Biochemist: A loop leucine on the target, a Pseudomonas VapC family toxin, sits among several side chains of the starting nanobody.

The target reads: MVRSLFDTNILIDHLSGRPLAEQVIHAAHRPMISLITYMEVLVGAGDAKEADTLRHWMGQQFEVVPVSLDIAHEAVLLRQQRRIKLPDAIIWASARLAGAVLVTRNTKDFPETELGVRVQYHL

The nanobody starts as: QLQLVESGGGLVQAGGSLRLSCTASGSRLLMGWFRQGPGKEREFVAVINWNEGETYYVDSVKGRFTISRDNAKNTLYLQMNSLKSEDTAVYYCAAEARLGSSVYRYWGKGTRVTVSS

A model of the two together, with the target as the first chain:
């Protein structure tokens, strides 16, 4: 099964108790997130104890993909060509260079006409 | 420049099988298939990670279609079994290929599959 890289909204849905997000994360083979998603989830922590809980969960559940220069260069091109925000461009570039499929709910920025973009549920 | 050439389409009776092929060259990250049925938008069918051989399918083809590749022949395959009239479409080969730090997207011209009852 191809590896999935989840965008930030999928993790937020899971943390909000959405069953469909839990199902797709559980079904994923060796799931991944971008360092950007890791950071965005932690920005939402209300205190140091919650941040520790989130770091532990993400570290156990996902491979966290760092931002390499190759990813940075691809993200710049995606930002320029697609007019998407740089955090989203880094997330997408991380999936593309890993040979993974980006799993998202955001079809405006990440169209399903892309070979490596999948929408696995709607809200 | 990566060029994608599909073959193997044709007319087949429901319940039958076809095997599609797509030849490509160069460095590849993902390859896969989309299809466009009459009066419908182009939809995803399947994808394979070229190096590791890991796959993902749309639900409607799971258990009936198999995507695979032959690295030595630079060829992507789609084995389509238990075909239904709903599978009638033009099938497009697609690739994401790396050149330096950039990833480029490529499409084939398509091959027609018609499933008759």
């Amino acid at each position: 099964m191809v590896r999935s890289l989840f965008d930030t909204n999928i993790l937020i849905d899971h943390l909000s108790g959405r069953p469909l997000a839990e199902q797709v994360i559980h079904a994923a083979h060796r799931p991944m997130i971008s360092l950007i998603t890791y950071m965005e989830v932690l920005v939402g922590a209300g205190d140091a104890k919650e941040a520790d809980t989130l770091r532990h969960w993400m570290g156990q559940q996902f491979e966290v993909v760092p931002v390499s220069l190759d990813i940075a260069h691809e993200a710049v091109l995606l930002r320029q060509q697609r007019r998407i925000k740089l955090p989203d461009a880094i997330i997408w570039a991380s999936a593309r260079l890993a040979g993974a499929v980006l799993v998202t709910r955001n079809t405006k920025d990440f169209p399903e006409t892309e070979l490596g973009v999948r929408v696995q549920y709607h809200l | 420049q990566l060029q994608l050439v599909e073959s193997g389409g044709g007319l087949v009776q429901a319940g039958g099988s076809l095997r599609l092929s797509c030849t490509a060259s160069g460095s590849r990250l993902l390859m896969g298939w989309f299809r466009q049925g009459p009066g419908k938008e182009r939809e995803f069918v399947a994808v394979i990670n070229w190096n590791e051989g890991e796959t993902y399918y749309v639900d409607s083809v799971k258990g009936r279609f198999t995507i695979s590749r032959d690295n030595a022949k630079n060829t992507l395959y789609l084995q389509m079994n238990s075909l239904k009239s709903e599978d009638t479409a033009v099938y497009y080969c697609a690739a994401e290929a790396r050149l330096g730090s950039s990833v480029y997207r490529y499409w084939g011209k398509g091959t027609r599959v018609t499933v008759s009852s």

How are changes judged?

Structural biologist: All structures and outcomes here come from prediction, not measurement. Each round changes the best binder so far, the reference. Numbering is sequential along each chain, not an antibody scheme, making that target leucine Leu115.

Biochemist: Binder Arg105 forms a salt bridge with target Glu114 but lies near target Arg82. Briefly, Arg105→Gln and binding?

Structural biologist: Improves it, in the prediction, so this becomes the reference. Glutamine hydrogen-bonds to the backbone of target Thr113 and Leu115 and rests against Glu114 and Leu115. Those bonds, with relief from like-charge repulsion, probably outweigh the lost salt bridge. Elsewhere, binder Glu54 loses its bridge to target Arg30.

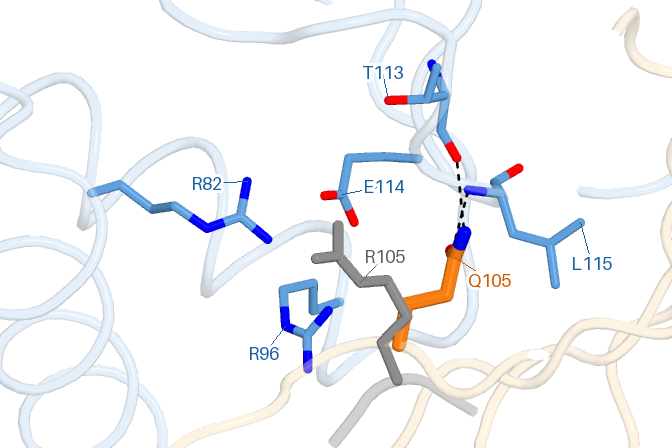
Arg105→Gln, with the old side chain gray, the new one orange, and target residues including Arg82, Thr113, Glu114 and Leu115 blue. The close-ups each come from a single predicted structure, whose polar contacts are dashed; only those that persist from model to model count as bonds in the text.

Biochemist: Binder Met31 and Ala94 graze target Leu115, and binder Tyr104 leans on target Arg82. Does Met31→Tyr/Ala94→Leu/Tyr104→Gly do anything to binding at all?

Structural biologist: Yes, it greatly weakens predicted binding, and no reliable pose emerges. Crowding around target Leu115 or a floppier binder loop could be responsible, but the three changes can't be separated.

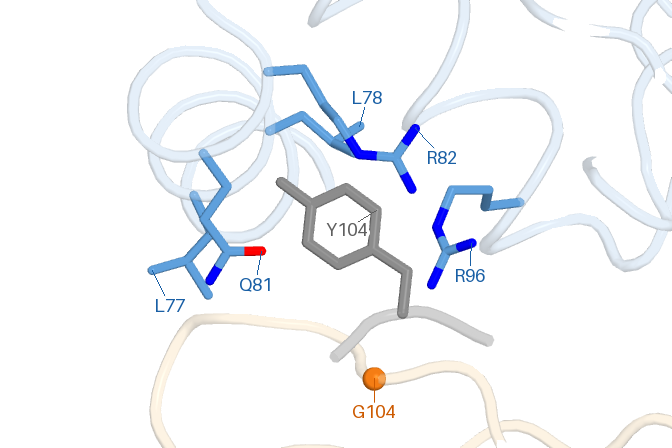
Tyr104→Gly, laid onto the reference pose near target Leu77, Gln81 and Arg82.

Biochemist: Tyr104→Phe alone keeps the ring that meets target Arg82. Does that variant bind more tightly than the reference?

Structural biologist: No, far less tightly, by the prediction, with no dependable placement on the target. Only a hydroxyl is removed, so this position may prefer a polar tip, but the contacts don't explain so large a loss.

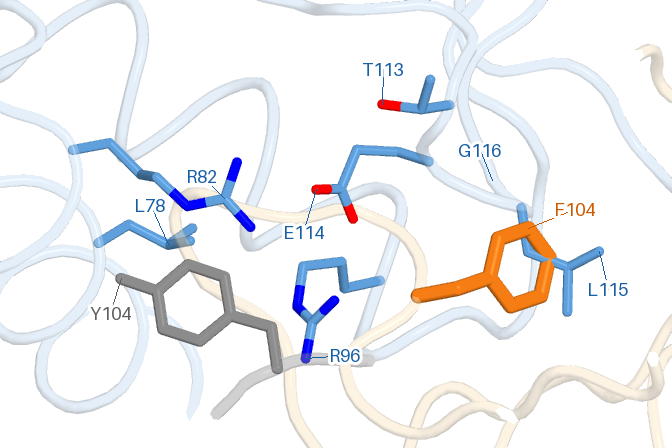
Tyr104→Phe, laid onto the reference pose near target Leu78, Arg82 and Arg96.

Biochemist: Binder Gln105 bonds to the target backbone at Thr113 and Leu115. What does Gln105→Trp do for binding?

Structural biologist: Impairs it severely, as modelled. Tryptophan lies against target Thr113 and Glu114 but loses those hydrogen bonds. Binder Glu96 gains one to the backbone of target Gly116, while nearing the like-charged Glu114. Bulk seems a poor substitute for a well-placed amide.

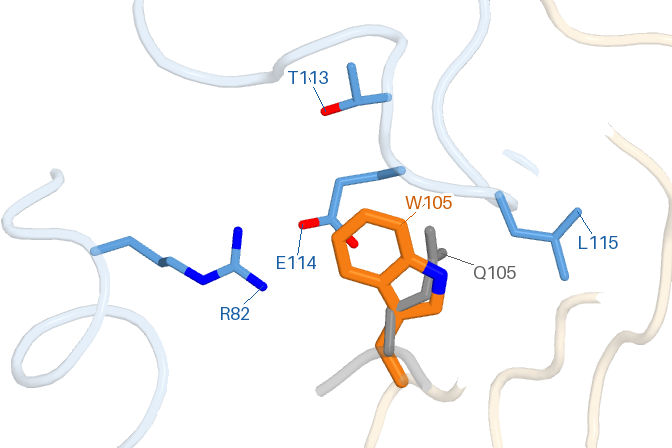
Gln105→Trp beside target Thr113, Glu114 and Leu115.

Biochemist: Binder Leu99 rests on target Glu74. Does Leu99→Trp affect binding at all?

Structural biologist: Yes, it is predicted to weaken it. Tryptophan touches target Leu97 as well as Glu74, and binder Tyr104 reaches target Leu77. Added contacts don't explain a loss; perhaps the large ring strains the binder loop.

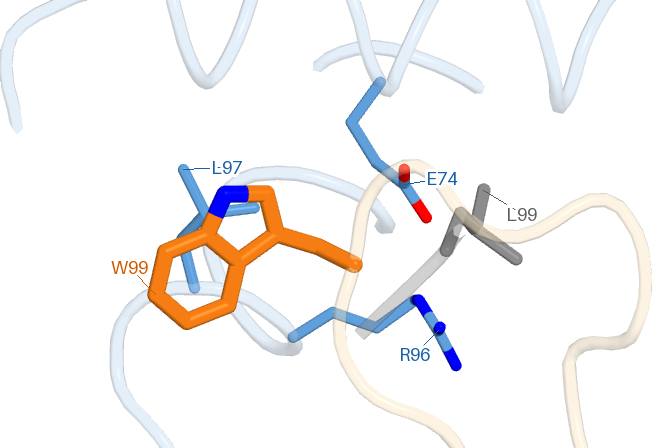
Leu99→Trp near target Glu74, Arg96 and Leu97, with the old binder laid onto the new pose.

Biochemist: Binder Glu54 sits against target Met1 and Val2 and hydrogen-bonds to His29. Does the Glu54→Lys variant bind more tightly than the reference?

Structural biologist: No, it is expected to bind much less tightly, and its position becomes uncertain. Target Arg3 and Arg30 are nearby, so a positive charge is plausibly repelled.

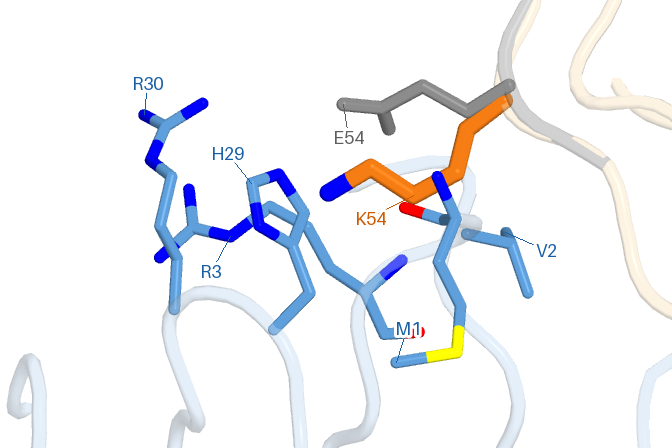
Glu54→Lys, laid onto the reference pose near target Arg3, His29 and Arg30.

Biochemist: In the current reference, binder Val103 has no consistent contact. Briefly, Val103→Ile and binding?

Structural biologist: Improves it, as computed, and the change is kept. Isoleucine nestles against target Glu74, Arg96 and Leu97, while its backbone hydrogen-bonds to Glu74 and Arg96. It may help seat this version of the loop, although valine makes similar contacts in the starting design.

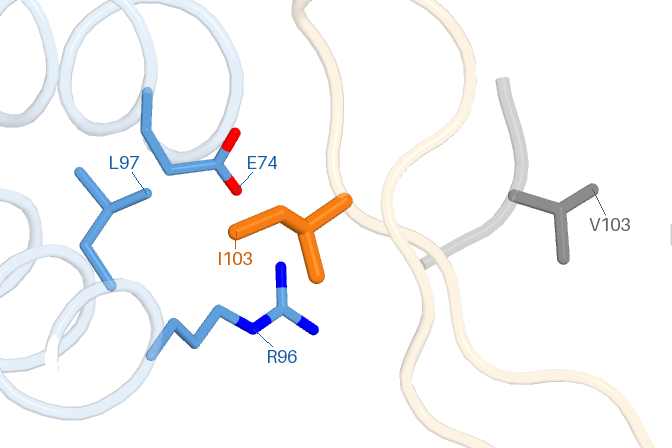
Val103→Ile near target Glu74, Arg96 and Leu97, with the old binder laid onto the new pose.

Biochemist: In the binder, Met31 brushes target Leu115, Leu99 now lacks a stable partner, and Ser102 skims target Glu74 and Leu77. Does Met31→Ala/Leu99→Thr/Ser102→Gly do anything to binding?

Structural biologist: Yes, it sharply weakens modelled binding, leaving no trustworthy pose. Such faint contacts don't account for that. The binder's loops may lose internal support, but no single change can be blamed.

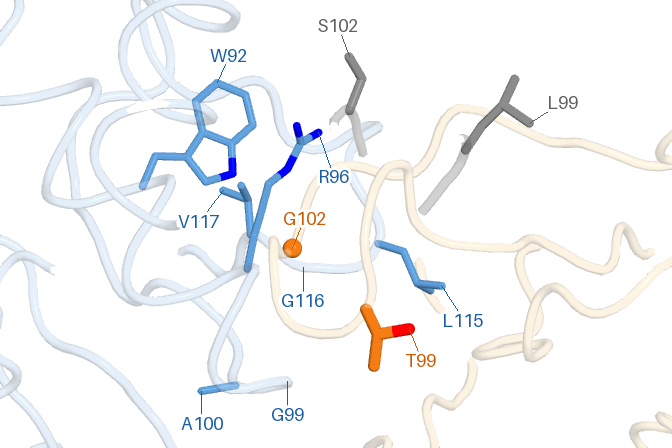
Ser102→Gly and Leu99→Thr, laid onto the reference pose, with target Trp92, Arg96 and Leu115.

Biochemist: Binder Leu29 just reaches target Arg96, Ser102 still skims the target helix, and Tyr104 now only grazes target Gln81. Does Leu29→Ile/Ser102→Gly/Tyr104→Gln bind more tightly than the reference?

Structural biologist: Yes, more tightly in the prediction, and all three carry forward. Ile29 lightly touches target Arg96 and Gly99, Gly102 keeps serine's faint contacts, and Gln104 has no steady partner. Binder Ala94 now settles on target Leu115, while binder Glu96 loses some packing against target Arg96. The gain may reflect a subtle reseating, which can't be credited to any one change.

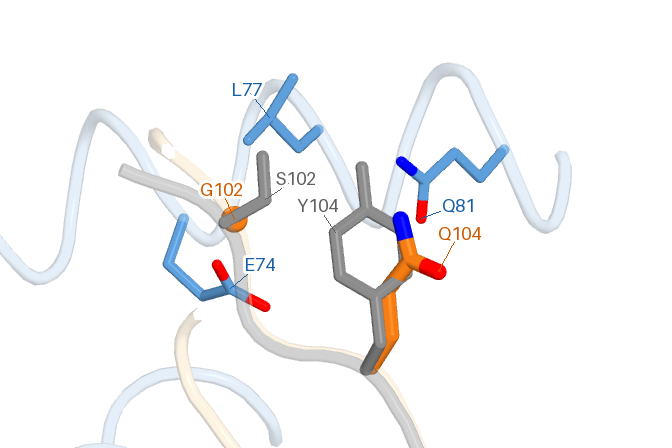
Ser102→Gly and Tyr104→Gln beside target Glu74, Leu77 and Gln81.

Biochemist: Binder Gly100 makes no lasting contact. Briefly, Gly100→Pro and binding?

Structural biologist: No real predicted effect, so glycine stays. Proline finds no partner either. Binder Ser101 and Gln104 gain hydrogen bonds to target Gln81, and binder Arg98 meets target Leu97, so the loop apparently adjusts without net benefit.

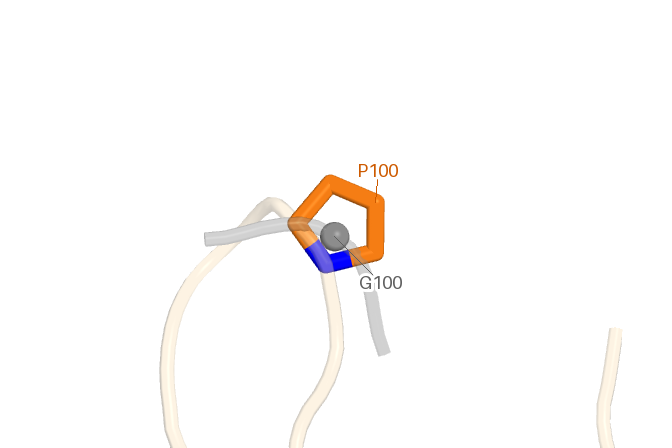
Gly100→Pro, with no target residue close enough to draw.

Biochemist: Binder Gly32 lies at the edge of target Leu115, and binder Asn49 hydrogen-bonds to the backbone of target Gly99. Binder Glu96 forms a salt bridge with target Arg96, close to target Glu114. Does Gly32→Phe/Asn49→Leu/Glu96→Tyr alter binding at all?

Structural biologist: Yes, computed binding is far weaker, with no convincing arrangement of the complex. Removing polar partners while adding bulk beside target Leu115 is a likely cause, though each change's share is unknown.

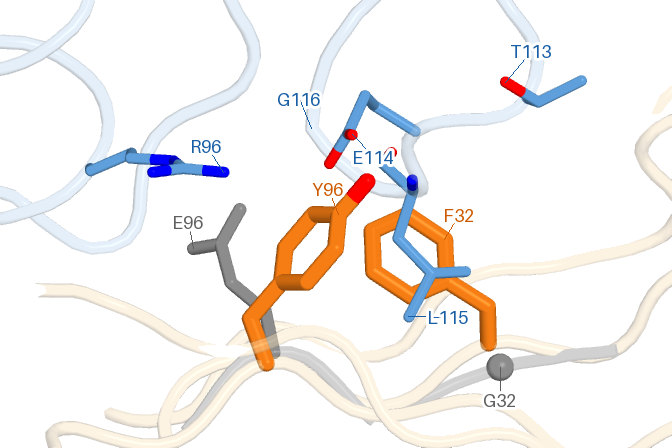
Glu96→Tyr and Gly32→Phe, laid onto the reference pose near target Arg96, Glu114 and Leu115.

Biochemist: Binder Glu54 still contacts target Met1, Val2 and His29. Does the Glu54→Ser variant bind more tightly than the reference?

Structural biologist: No, about as tightly, as modelled, so it isn't adopted. Serine stays against target Met1 and Val2 without the His29 bond, and the bridge from binder Arg98 to target Asp70 also goes. Lysine's problem therefore seems to be its positive charge or length, rather than the missing acid.

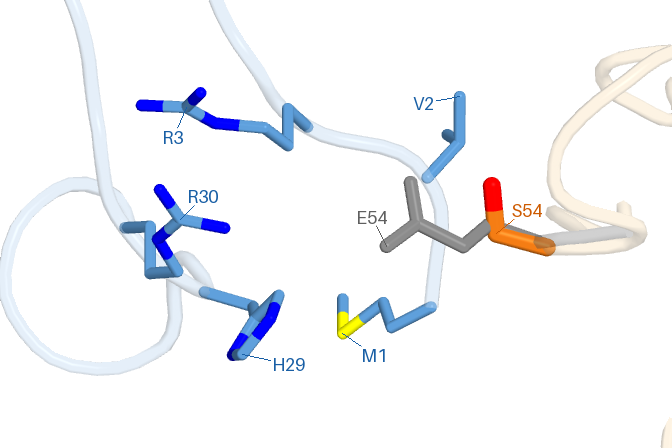
Glu54→Ser beside target Met1, Val2 and His29.

Biochemist: In the reference, binder Arg98 retains that salt bridge with target Asp70. What does Arg98→Ala do for binding?

Structural biologist: Essentially nothing, in the prediction, and the reference stands. Alanine makes no stable contact. The bridge may be worth little because water competes for both charges.

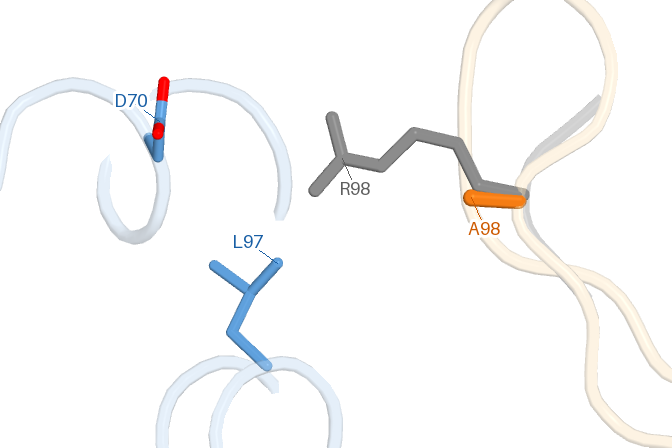
Arg98→Ala beside target Asp70 and Leu97.

Biochemist: Binder Ala94 sits against target Leu115. Does Ala94→Lys do anything to binding?

Structural biologist: Yes, it is expected to weaken it. Lysine keeps the leucine contact and hydrogen-bonds to the backbone of target Thr113, but binder Gln105 loses its own bond there and gains one to target Glu114. That exchange, or a charge beside the hydrophobic leucine, may be the cost.

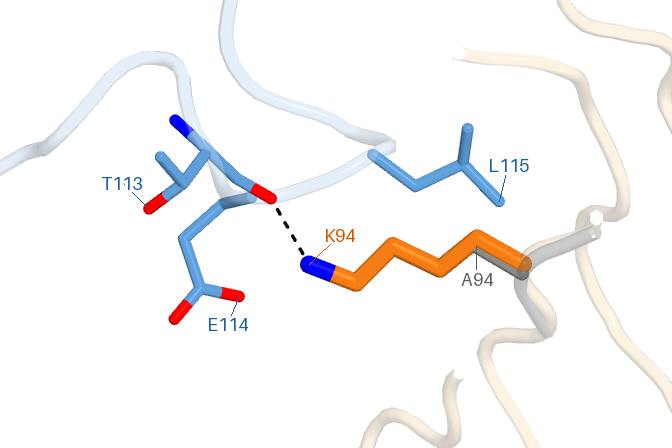
Ala94→Lys beside target Thr113, Glu114 and Leu115.

Biochemist: Binder Ile103 touches target Glu74, Arg96 and Leu97. Does the reversal, Ile103→Val, bind more tightly than the reference?

Structural biologist: No, about as tightly, as computed, so isoleucine remains. Valine loses target Leu97 but keeps the packing and backbone bonds with Glu74 and Arg96. Isoleucine's earlier advantage seems to depend on context, since this version of the loop seats with either residue.

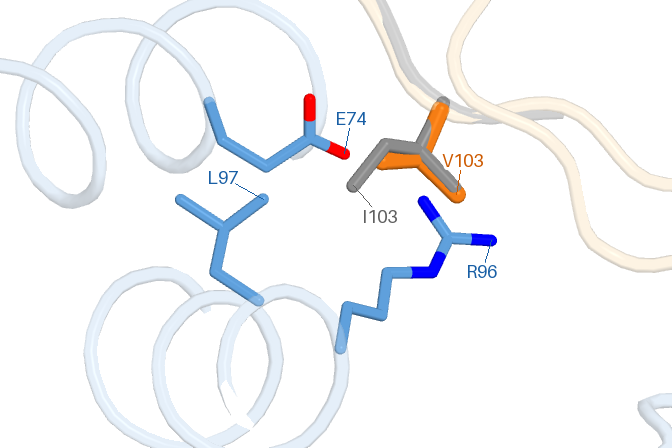
Ile103→Val beside target Glu74, Arg96 and Leu97.

Biochemist: Glu54→Asp shortens the binder acid that reaches target Met1, Val2 and His29. Its effect on binding?

Structural biologist: None to speak of is predicted, and glutamate stays. Aspartate keeps the contacts with target Met1 and Val2 but loses the His29 bond, which again looks dispensable.

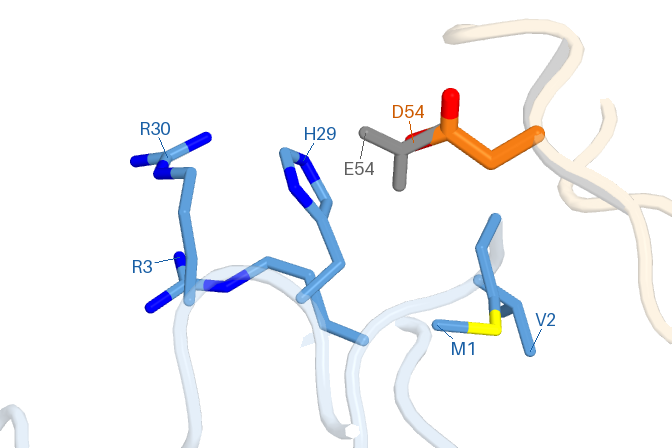
Glu54→Asp beside target Met1, Val2 and His29.

Biochemist: Which design comes out best overall?

Structural biologist: The one carrying Leu29→Ile/Ser102→Gly/Val103→Ile/Tyr104→Gln/Arg105→Gln. Its predicted binding is far better than the start's, and its interface is modelled with confidence.

It reads: QLQLVESGGGLVQAGGSLRLSCTASGSRILMGWFRQGPGKEREFVAVINWNEGETYYVDSVKGRFTISRDNAKNTLYLQMNSLKSEDTAVYYCAAEARLGSGIQQYWGKGTRVTVSS

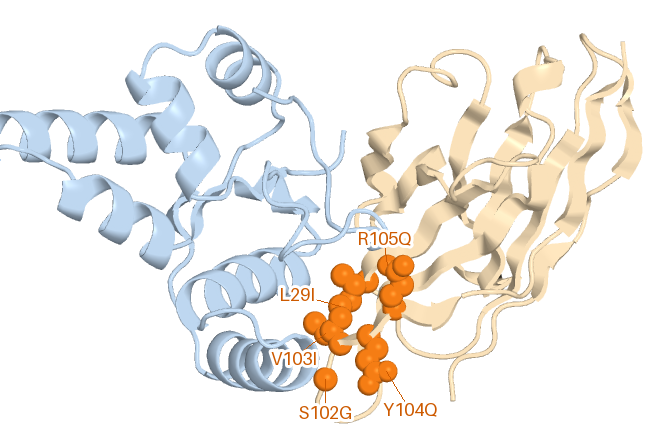
The final complex, with the target pale blue, the binder pale orange, and side chains that differ from the start as orange spheres.

Biochemist: So what does this target want from a binder?

Structural biologist: The predictions favor a hydrophobic surround for target Leu115, supplied by binder Leu30, Phe34, Val47 and a small Ala94, with a neutral amide at binder 105 bonding to that target loop's backbone. At binder 103 they favor isoleucine, or valine in the final loop, with backbone bonds to target Glu74 and Arg96.

Other contacts persist but are never tested singly. Binder Phe44 and Tyr56 lie against target Arg118, binder Thr55 pairs backbones with target Val2, binder Asn49 bonds to target Gly99, and binder Glu96 bridges to target Arg96.

Binder 54 accepts glutamate, aspartate or serine, and the salt bridge from binder 98 appears optional. In the binder, the predictions disfavor lysine at 54 or 94, tryptophan at 99 or 105, and phenylalanine at 104, along with the combined changes that add bulk near target Leu115 or trim binder 31, 99 and 102 together.